Engineer: The surface our nanobody covers is a stretch of strands and adjoining loops on a C-type lysozyme inhibitor domain-containing protein from unclassified Alphaproteobacteria.

The target, possibly one domain of that protein, is MIEKFVFKFFVVLTTTFFLSSCEKFKRFGQEKYLCSENKLSINQIDIIKTNSIKKAYMVIEGQEVPIQIESIDKNEILLFSNNFKIKINKNNNEVSISDENKIHFLKCESETFNM

The starting nanobody is QVQLVESGGGLVQAGDSLRLSCAASGRTSSIFLVAWFRQAPGKEREFVAAIFWRNGSTYYADSVRGRFTISKDNAKNTVNLRMNSLKSEDTAIYYCAATTRAGEEIDLTEGYFDYWGQGTQVTVSS

Predicted structure:
């Protein structure tokens, strides 16, 4: 009886400690661009930020493909790979993908999540 | 119904800078995209840089990225190409071109552009 009460009290203290630790979670930010059907089969573009790391990837034909970040500012996101560049206008959600011969526009909707 | 006139060409030395201008007149509100093309002797006309008329977004050929800057002066309906760190390979006739055709896919080739200036010569000597 007494040992079970001590155990329950200890579990409650442990749970409280875990909740306090969760409050010190790293900052997390995600900008997601969900794209309508297009000739390039790009379904989604994600930019993920933590306190120390920025990563980007595309979803092409259902597969995640990492992509490099050239720059991110208030108005614009620039991404690139060996063969093409992506420009995202944050003011109007215009997304373009370009290479040496063509510019393709995608119709995408943005979703932003910050913690 | 759009007229384009280039200016600012000339003879310069390698490493110099030069500024080209393209003055647009006529139905300029219908312009969608303005681009600079160039044609070296014995070569086909090639894309250099483009600017979207309304939002000012810019695009560059890889051969000029970081050296050339395209910009638009809205008050004068003028598109400028500032060319820095010029090389002998930049020697060409430079053409300003415009299209009024919007679309989800833009070909950066001369066939996409319906309005052309007469060209201005840029010669870069070593």
């Amino acid at each position: 009886m007494i040992e079970k009460f001590v155990f329950k009290f200890f579990v409650v203290l442990t749970t409280t400690f875990f909740l306090s630790s969760c409050e010190k979670f790293k900052r997390f930010g995600q900008e997601k661009y969900l794209c309508s059907e297009n000739k390039l089969s790009i379904n989604q573009i994600d930019i993920i930020k933590t306190n120390s790391i920025k990563k980007a990837y595309m979803v092409i034909e259902g597969q995640e493909v990492p992509i490099q970040i050239e720059s991110i500012d208030k108005n614009e996101i620039l991404l690139f790979s060996n063969n093409f560049k992506i420009k995202i206008n944050k003011n109007n959600n215009e997304v373009s993908i370009s290479d040496e011969n063509k510019i393709h526009f995608l119709k995408c909707e943005s979703e932003t999540f910050n913690m | 119904q759009v007229q384009l006139v280039e200016s600012g060409g000339g003879l310069v030395q390698a490493g110099d800078s030069l500024r080209l201008s393209c003055a647009a007149s006529g139905r300029t509100s219908s312009i969608f995209l303005v681009a600079w093309f160039r044609q070296a002797p014995g070569k086909e006309r090639e894309f250099v840089a483009a600017i979207f008329w309304r939002n000012g977004s810019t695009y560059y050929a890889d051969s000029v990225r970081g050296r050339f800057t395209i910009s638009k002066d809205n008050a004068k309906n003028t598109v400028n190409l500032r060319m820095n760190s010029l090389k002998s390979e930049d020697t060409a006739i430079y053409y300003c071109a415009a299209t009024t055709r919007a679309g989800e896919e833009i070909d950066l080739t001369e066939g996409y552009f319906d309005y052309w200036g007469q060209g201005t010569q840029v010669t870069v000597s070593s």

Analyst: Numbering runs sequentially along each chain, with no antibody scheme. Binder CDR3 pairs backbone to backbone with target Asn101, Ile103 and Phe105, while CDR2 reaches target Lys87, Glu94 and Ser96. All structures and binding effects here are a model's predictions, not measurements.

Engineer: Each round modifies the reference, our best design so far. We begin with valine in place of Phe52, which rests against target Ile103 and Phe105, and leucine in place of Gly103, which grazes target Phe105. Which direction does predicted binding move?

Analyst: Upward, so this becomes the reference. Val52 keeps Phe105 but leaves Ile103, as does binder Ile106, and Leu103 stays peripheral. Binder Phe32 now meets Phe105, perhaps because the smaller valine lets the loops settle differently, though neither replacement is isolated.

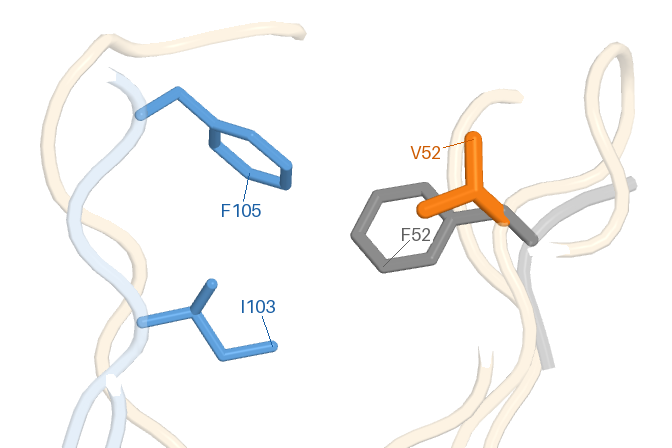
Valine in place of Phe52 near target Ile103 and Phe105, with old side chains gray, new ones orange and target residues blue. These views use one predicted model apiece and draw its polar contacts as dashes; a bond that most other predictions lack is treated as absent in the text.

Engineer: Next come methionine in place of Leu33, leucine in place of Glu105 and threonine in place of Ile106. On the target, Leu33 brushes Ile103, Glu105 forms salt bridges with Lys39 and Lys102, and Ile106 lies against Phe105. How is the computed favourability of binding affected?

Analyst: It drops sharply, and no reliable pose emerges. Removing a charge partner while putting a hydroxyl beside an aromatic ring may be too costly.

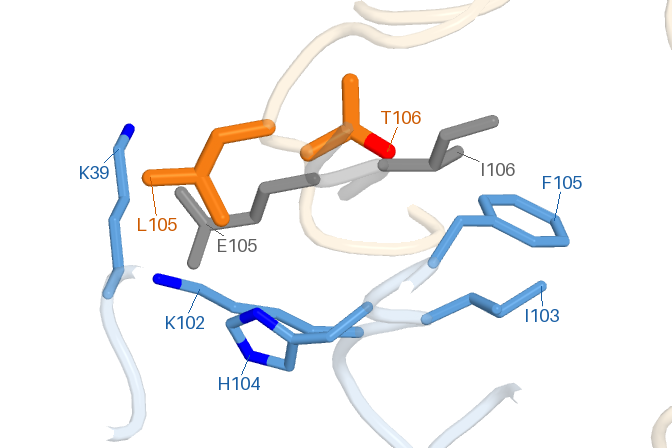
Leucine in place of Glu105 and threonine in place of Ile106, overlaid on the reference pose near target Lys39, Lys102 and Phe105.

Engineer: I'm tempted to drop aspartate in place of Glu105 with leucine in place of Ile106, at those same lysine and Phe105 contacts. Would I miss a better predicted binder?

Analyst: No, expected binding declines steeply, with no trustworthy pose. Charge and hydrophobicity are conserved, so reach or shape may matter.

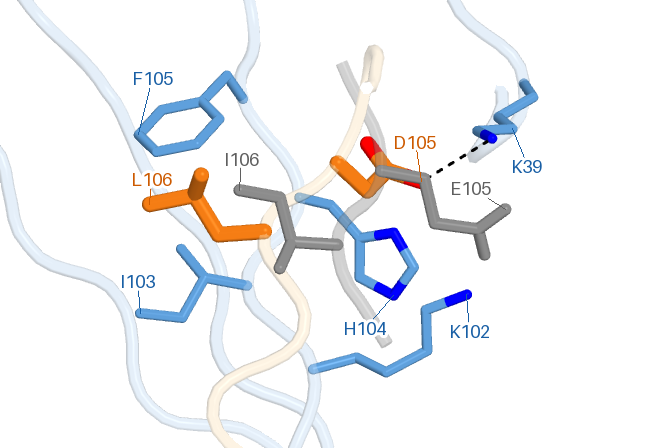
Aspartate in place of Glu105 and leucine in place of Ile106, with target Lys39, Lys102 and Phe105.

Engineer: Take glycine in place of Leu33, near target Ile103, and tryptophan in place of Tyr59. That CDR2 tyrosine hydrogen-bonds to target Ser96 and covers Ser98 and Ile103. Say what they do to the modelled interaction.

Analyst: They loosen it greatly, leaving the placement uncertain. Tryptophan is bulkier and lacks the hydroxyl, and glycine may unsettle CDR1.

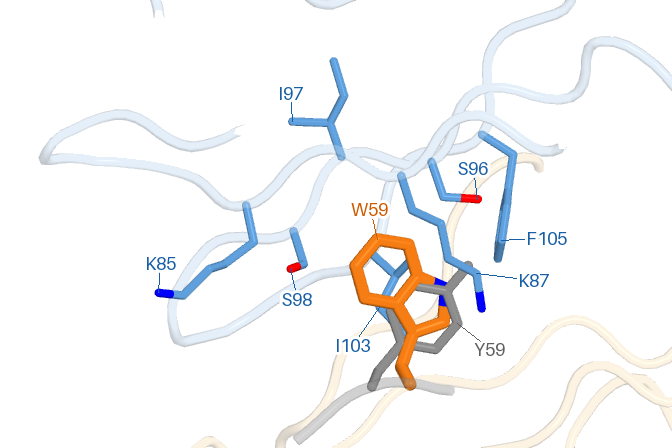
Tryptophan in place of Tyr59, with target Ser96, Ser98 and Ile103.

Engineer: Now isoleucine in place of Tyr59, isoleucine in place of Leu103, and serine in place of Leu108. Leu103 skims target Phe105, while Leu108 nestles against target Asn101, Lys102 and Ile103. Which way does predicted binding go?

Analyst: Far downward, without a dependable pose. Losing both the ring over Ser96 and the leucine's nonpolar surface plausibly strips away too much packing.

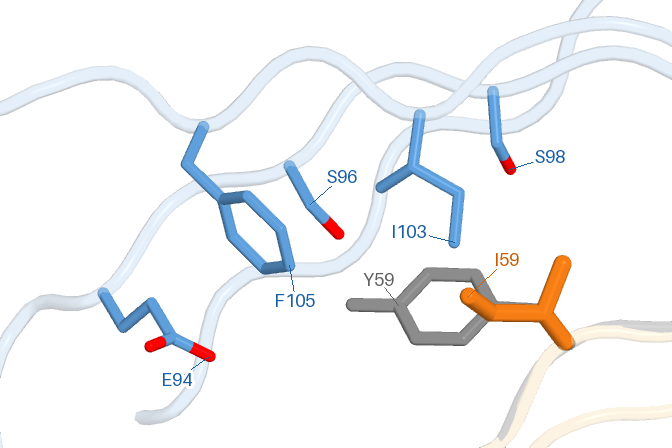
Isoleucine in place of Tyr59, overlaid on the reference pose near target Ser96, Ser98 and Ile103.

Engineer: How does computed favourability respond to methionine in place of Tyr59, the Ser96 partner, with glutamate in place of Asp107, which forms a salt bridge with target Lys102?

Analyst: It falls heavily, and the model cannot place the binder confidently. Glutamate keeps the charge, so I suspect the missing tyrosine, without proof.

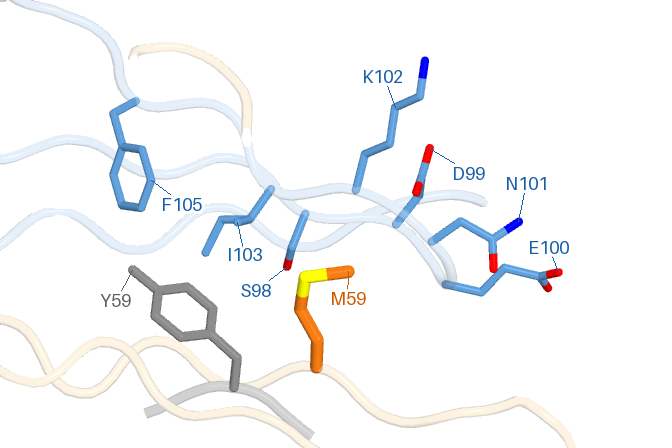
Methionine in place of Tyr59, with target Ser98, Ile103 and Phe105.

Engineer: Suppose I skip aspartate in place of Ser57, which lightly touches target Lys87, Asn89 and Glu94, with aspartate in place of Glu105, the lysine partner. Do I lose a better predicted binder?

Analyst: No, expected binding declines. Asp57 gains a salt bridge with Lys87 but sits near target Glu76 and Glu94, which probably repel it. Asp105 keeps Lys39 and hydrogen-bonds to target His104 but loses Lys102, and binder Val52 leaves Phe105.

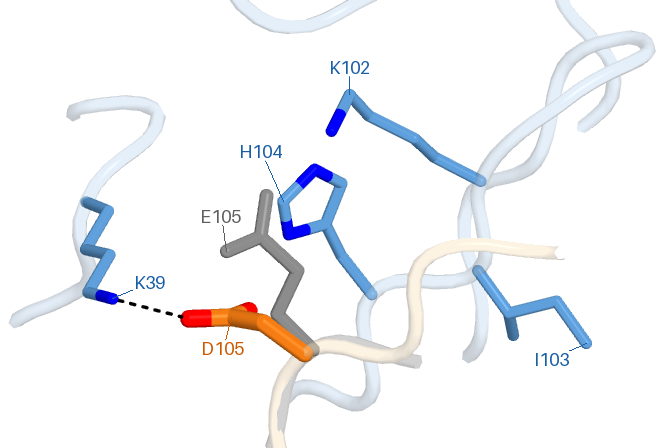
Aspartate in place of Glu105, with target Lys39, Lys102 and His104.

Engineer: What do phenylalanine in place of Tyr59 and threonine in place of Leu108 do to the modelled interaction? The originals meet target Ser96 and the Asn101 turn, respectively.

Analyst: They loosen it severely, and no convincing pose remains. Phenylalanine cannot hydrogen-bond to Ser96, and threonine offers less nonpolar surface. Either could be responsible.

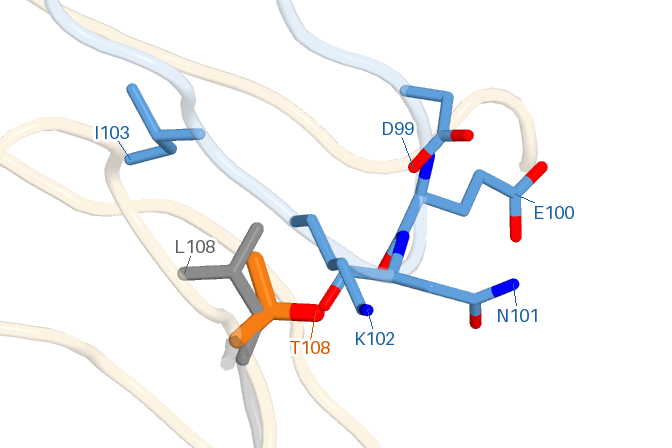
Threonine in place of Leu108, overlaid on the reference pose near target Asn101, Lys102 and Ile103.

Engineer: Consider valine in place of Ile106, whose backbone bonds to target Ile103 and whose side chain meets target Phe105. Where does predicted binding move?

Analyst: Upward, making a new reference. Both contacts persist, and binder Glu104 now touches target Lys39. Valine keeps the branching that favors strands, and its smaller size may let CDR3 seat better.

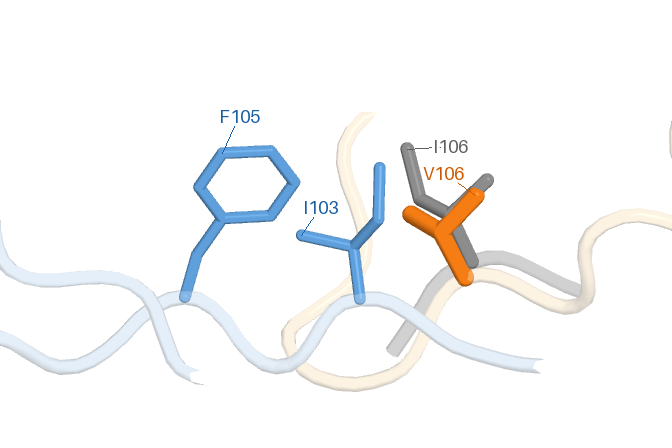
Valine in place of Ile106, with target Ile103 and Phe105.

Engineer: How is computed favourability affected by arginine in place of Leu103, at the fringe of target Phe105, and lysine in place of Asp107, the partner of target Lys102?

Analyst: It rises, and both are carried forward. Arg103 and Lys107 make only glancing contact, and the salt bridges from binder positions 105 and 107 disappear. Binder Glu104 does reach target Leu106, but the contacts don't really explain the gain. Those bridges appear dispensable.

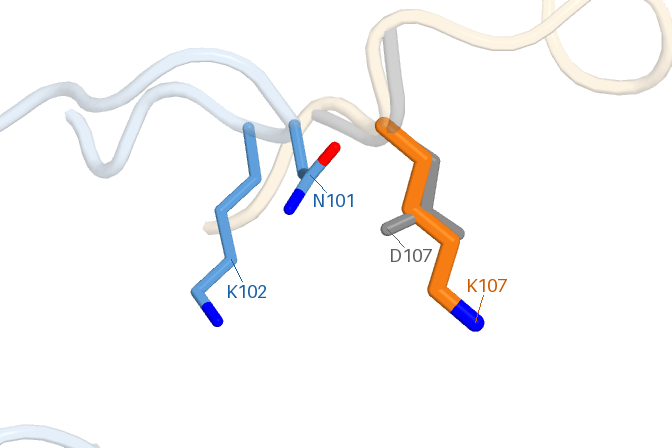
Lysine in place of Asp107, with target Asn101 and Lys102.

Engineer: Would omitting arginine in place of Ser57, now just brushing target Asn89, with tyrosine in place of Leu108, beside target Asn101, cost me a better predicted binder?

Analyst: No, expected binding declines greatly. Arg57 forms a salt bridge with target Glu76, and Tyr108 extends to target Glu100. However, binder Tyr59 loses Phe105 and binder Glu104 loses Leu106, so the added bulk may shift the binder.

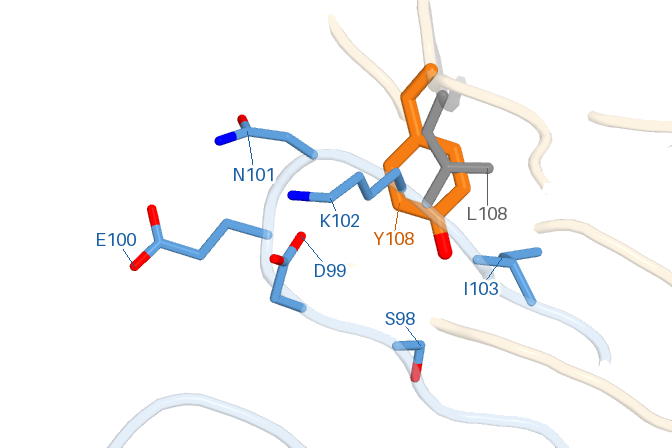
Tyrosine in place of Leu108, with target Glu100, Asn101, Lys102 and Ile103.

Engineer: Say what methionine in place of Glu105, which lies along target Lys102 and His104, and phenylalanine in place of Val106, against target Phe105, do to the modelled interaction.

Analyst: They loosen it considerably. Met105 retains only His104, while Phe106 keeps the valine's contacts. Binder Asp62 loses a hydrogen bond with target Glu100, and binder Glu104 leaves Leu106, suggesting that the ring may be wedging the surfaces apart.

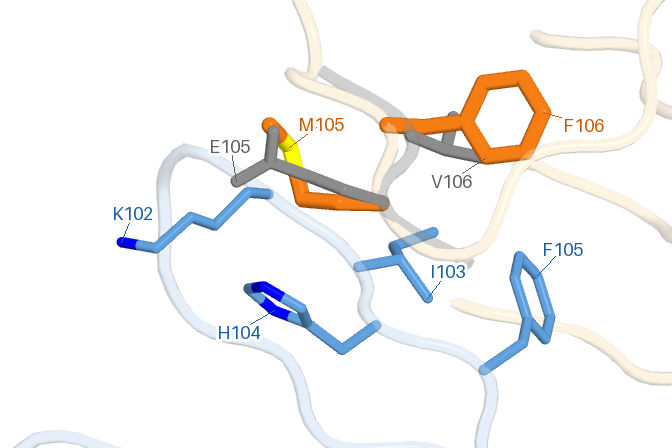
Phenylalanine in place of Val106 and methionine in place of Glu105, with target Lys102, His104 and Phe105.

Engineer: Now serine in place of Phe32 and aspartate in place of Val52, both touching target Phe105, plus isoleucine in place of Leu108, at the Asn101 turn. Which direction does predicted binding take?

Analyst: Steeply downward, with no credible pose. Polar groups probably make poor neighbours for Phe105, though the isoleucine may also contribute.

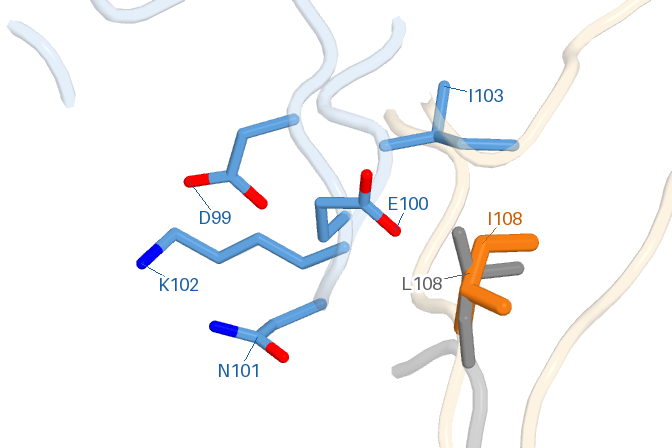
Isoleucine in place of Leu108, overlaid on the reference pose near target Asn101, Lys102 and Ile103.

Engineer: What happens to computed favourability with tryptophan in place of Phe32, the CDR1 contact with target Phe105?

Analyst: It goes down. Trp32 still touches Phe105, so the contacts give no explanation, though the larger ring may fit less comfortably.

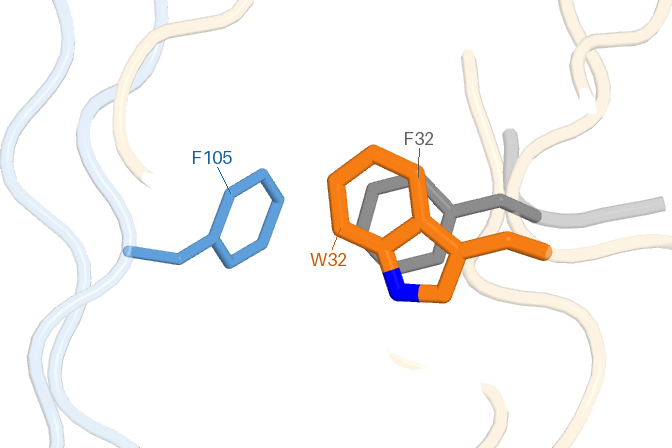
Tryptophan in place of Phe32, with target Phe105.

Engineer: I'm inclined to drop isoleucine in place of Leu108 on its own, against target Asn101, Lys102 and Ile103. Would I miss a better predicted binder?

Analyst: No, expected binding falls sharply, although the same neighbours and the backbone bond to Asn101 remain. Since these residues are isomers, I infer that the site needs leucine's particular shape.

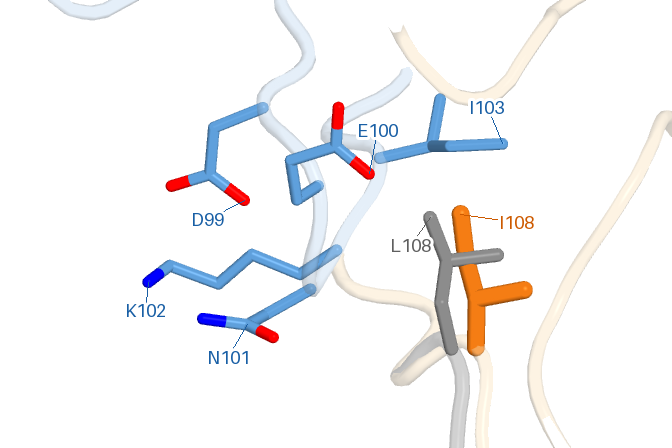
Isoleucine in place of Leu108, with target Asn101, Lys102 and Ile103.

Engineer: What do glycine in place of Ser57, near target Asn89, and alanine in place of Val106, against target Phe105, do to the modelled interaction?

Analyst: They loosen it. Gly57 makes no lasting contact, although binder Thr58 gains a hydrogen bond to target Lys87. Ala106 keeps its backbone bond but loses Phe105, as does binder Tyr59. Alanine is probably too short.

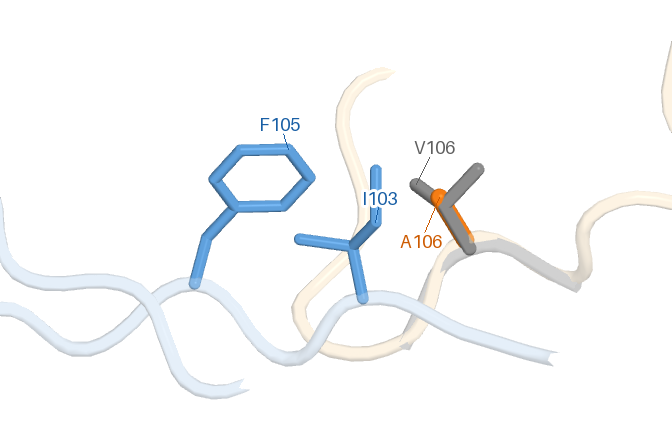
Alanine in place of Val106, with target Ile103 and Phe105.

Engineer: Which way does predicted binding move with valine in place of Phe32, beside target Phe105, and alanine in place of Leu108, beside target Asn101?

Analyst: Far downward, and the pose becomes unreliable. Both shrink nonpolar contacts, probably leaving gaps.

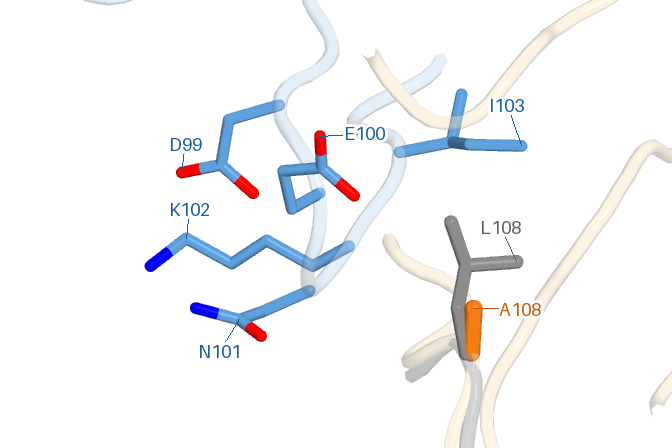
Alanine in place of Leu108, overlaid on the reference pose near target Asn101, Lys102 and Ile103.

Engineer: Take lysine in place of Arg54, serine in place of Asn55 and tryptophan in place of Phe113. Only Asn55 has a persistent contact, a hydrogen bond to target Glu94. How is computed favourability affected?

Analyst: It goes up, giving a new reference. Ser55 keeps that bond, while Lys54 and Trp113 have no steady contact. Binder Leu33 gains target Phe105 as binder Glu104 leaves Leu106. The loops may be subtly repositioned, but no single replacement can take credit.

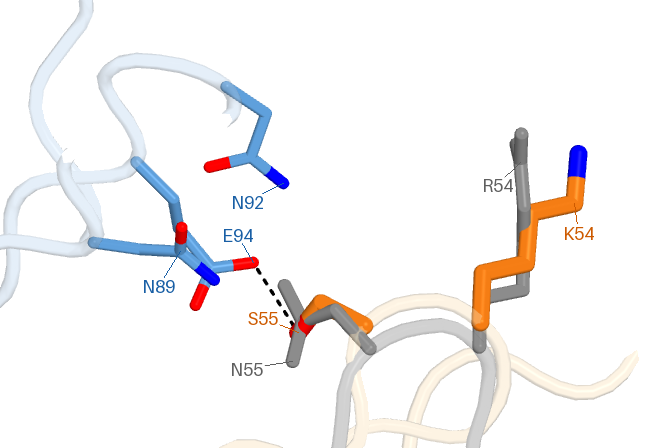
Serine in place of Asn55 and lysine in place of Arg54, with target Asn89, Asn92 and Glu94.

Engineer: Which design comes out best overall?

Analyst: That one, with a confidently modelled interface and far better predicted binding than the start. It carries Val52, Lys54, Ser55, Arg103, Val106, Lys107 and Trp113.

Its sequence is QVQLVESGGGLVQAGDSLRLSCAASGRTSSIFLVAWFRQAPGKEREFVAAIVWKSGSTYYADSVRGRFTISKDNAKNTVNLRMNSLKSEDTAIYYCAATTRAREEVKLTEGYWDYWGQGTQVTVSS

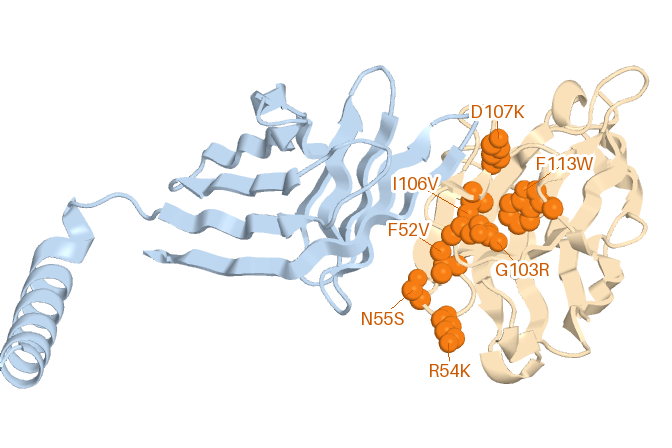
The final complex, with the target pale blue, the binder pale orange and side chains differing from the start as orange spheres.

Engineer: So what does this target want from a binder?

Analyst: The predictions favor backbone pairing from binder Glu104, Val106 and Leu108 to target Phe105, Ile103 and Asn101. They also favor closely fitted nonpolar side chains around target Phe105, supplied by binder Phe32, Leu33, Val52, Tyr59 and Val106. Single replacements support phenylalanine over tryptophan at 32, valine over isoleucine at 106 and, strongly, leucine over isoleucine at 108.

Binder Tyr59, bonded to target Ser96, and binder Glu105, bonded to target His104, look worth keeping, though neither is ever replaced alone. Small hydroxyl side chains at binder positions 55 and 57 suit target Glu94. The predictions argue against extra bulk, shrinking to alanine or adding polar groups at the nonpolar contacts, and against chasing salt bridges at the expense of fit.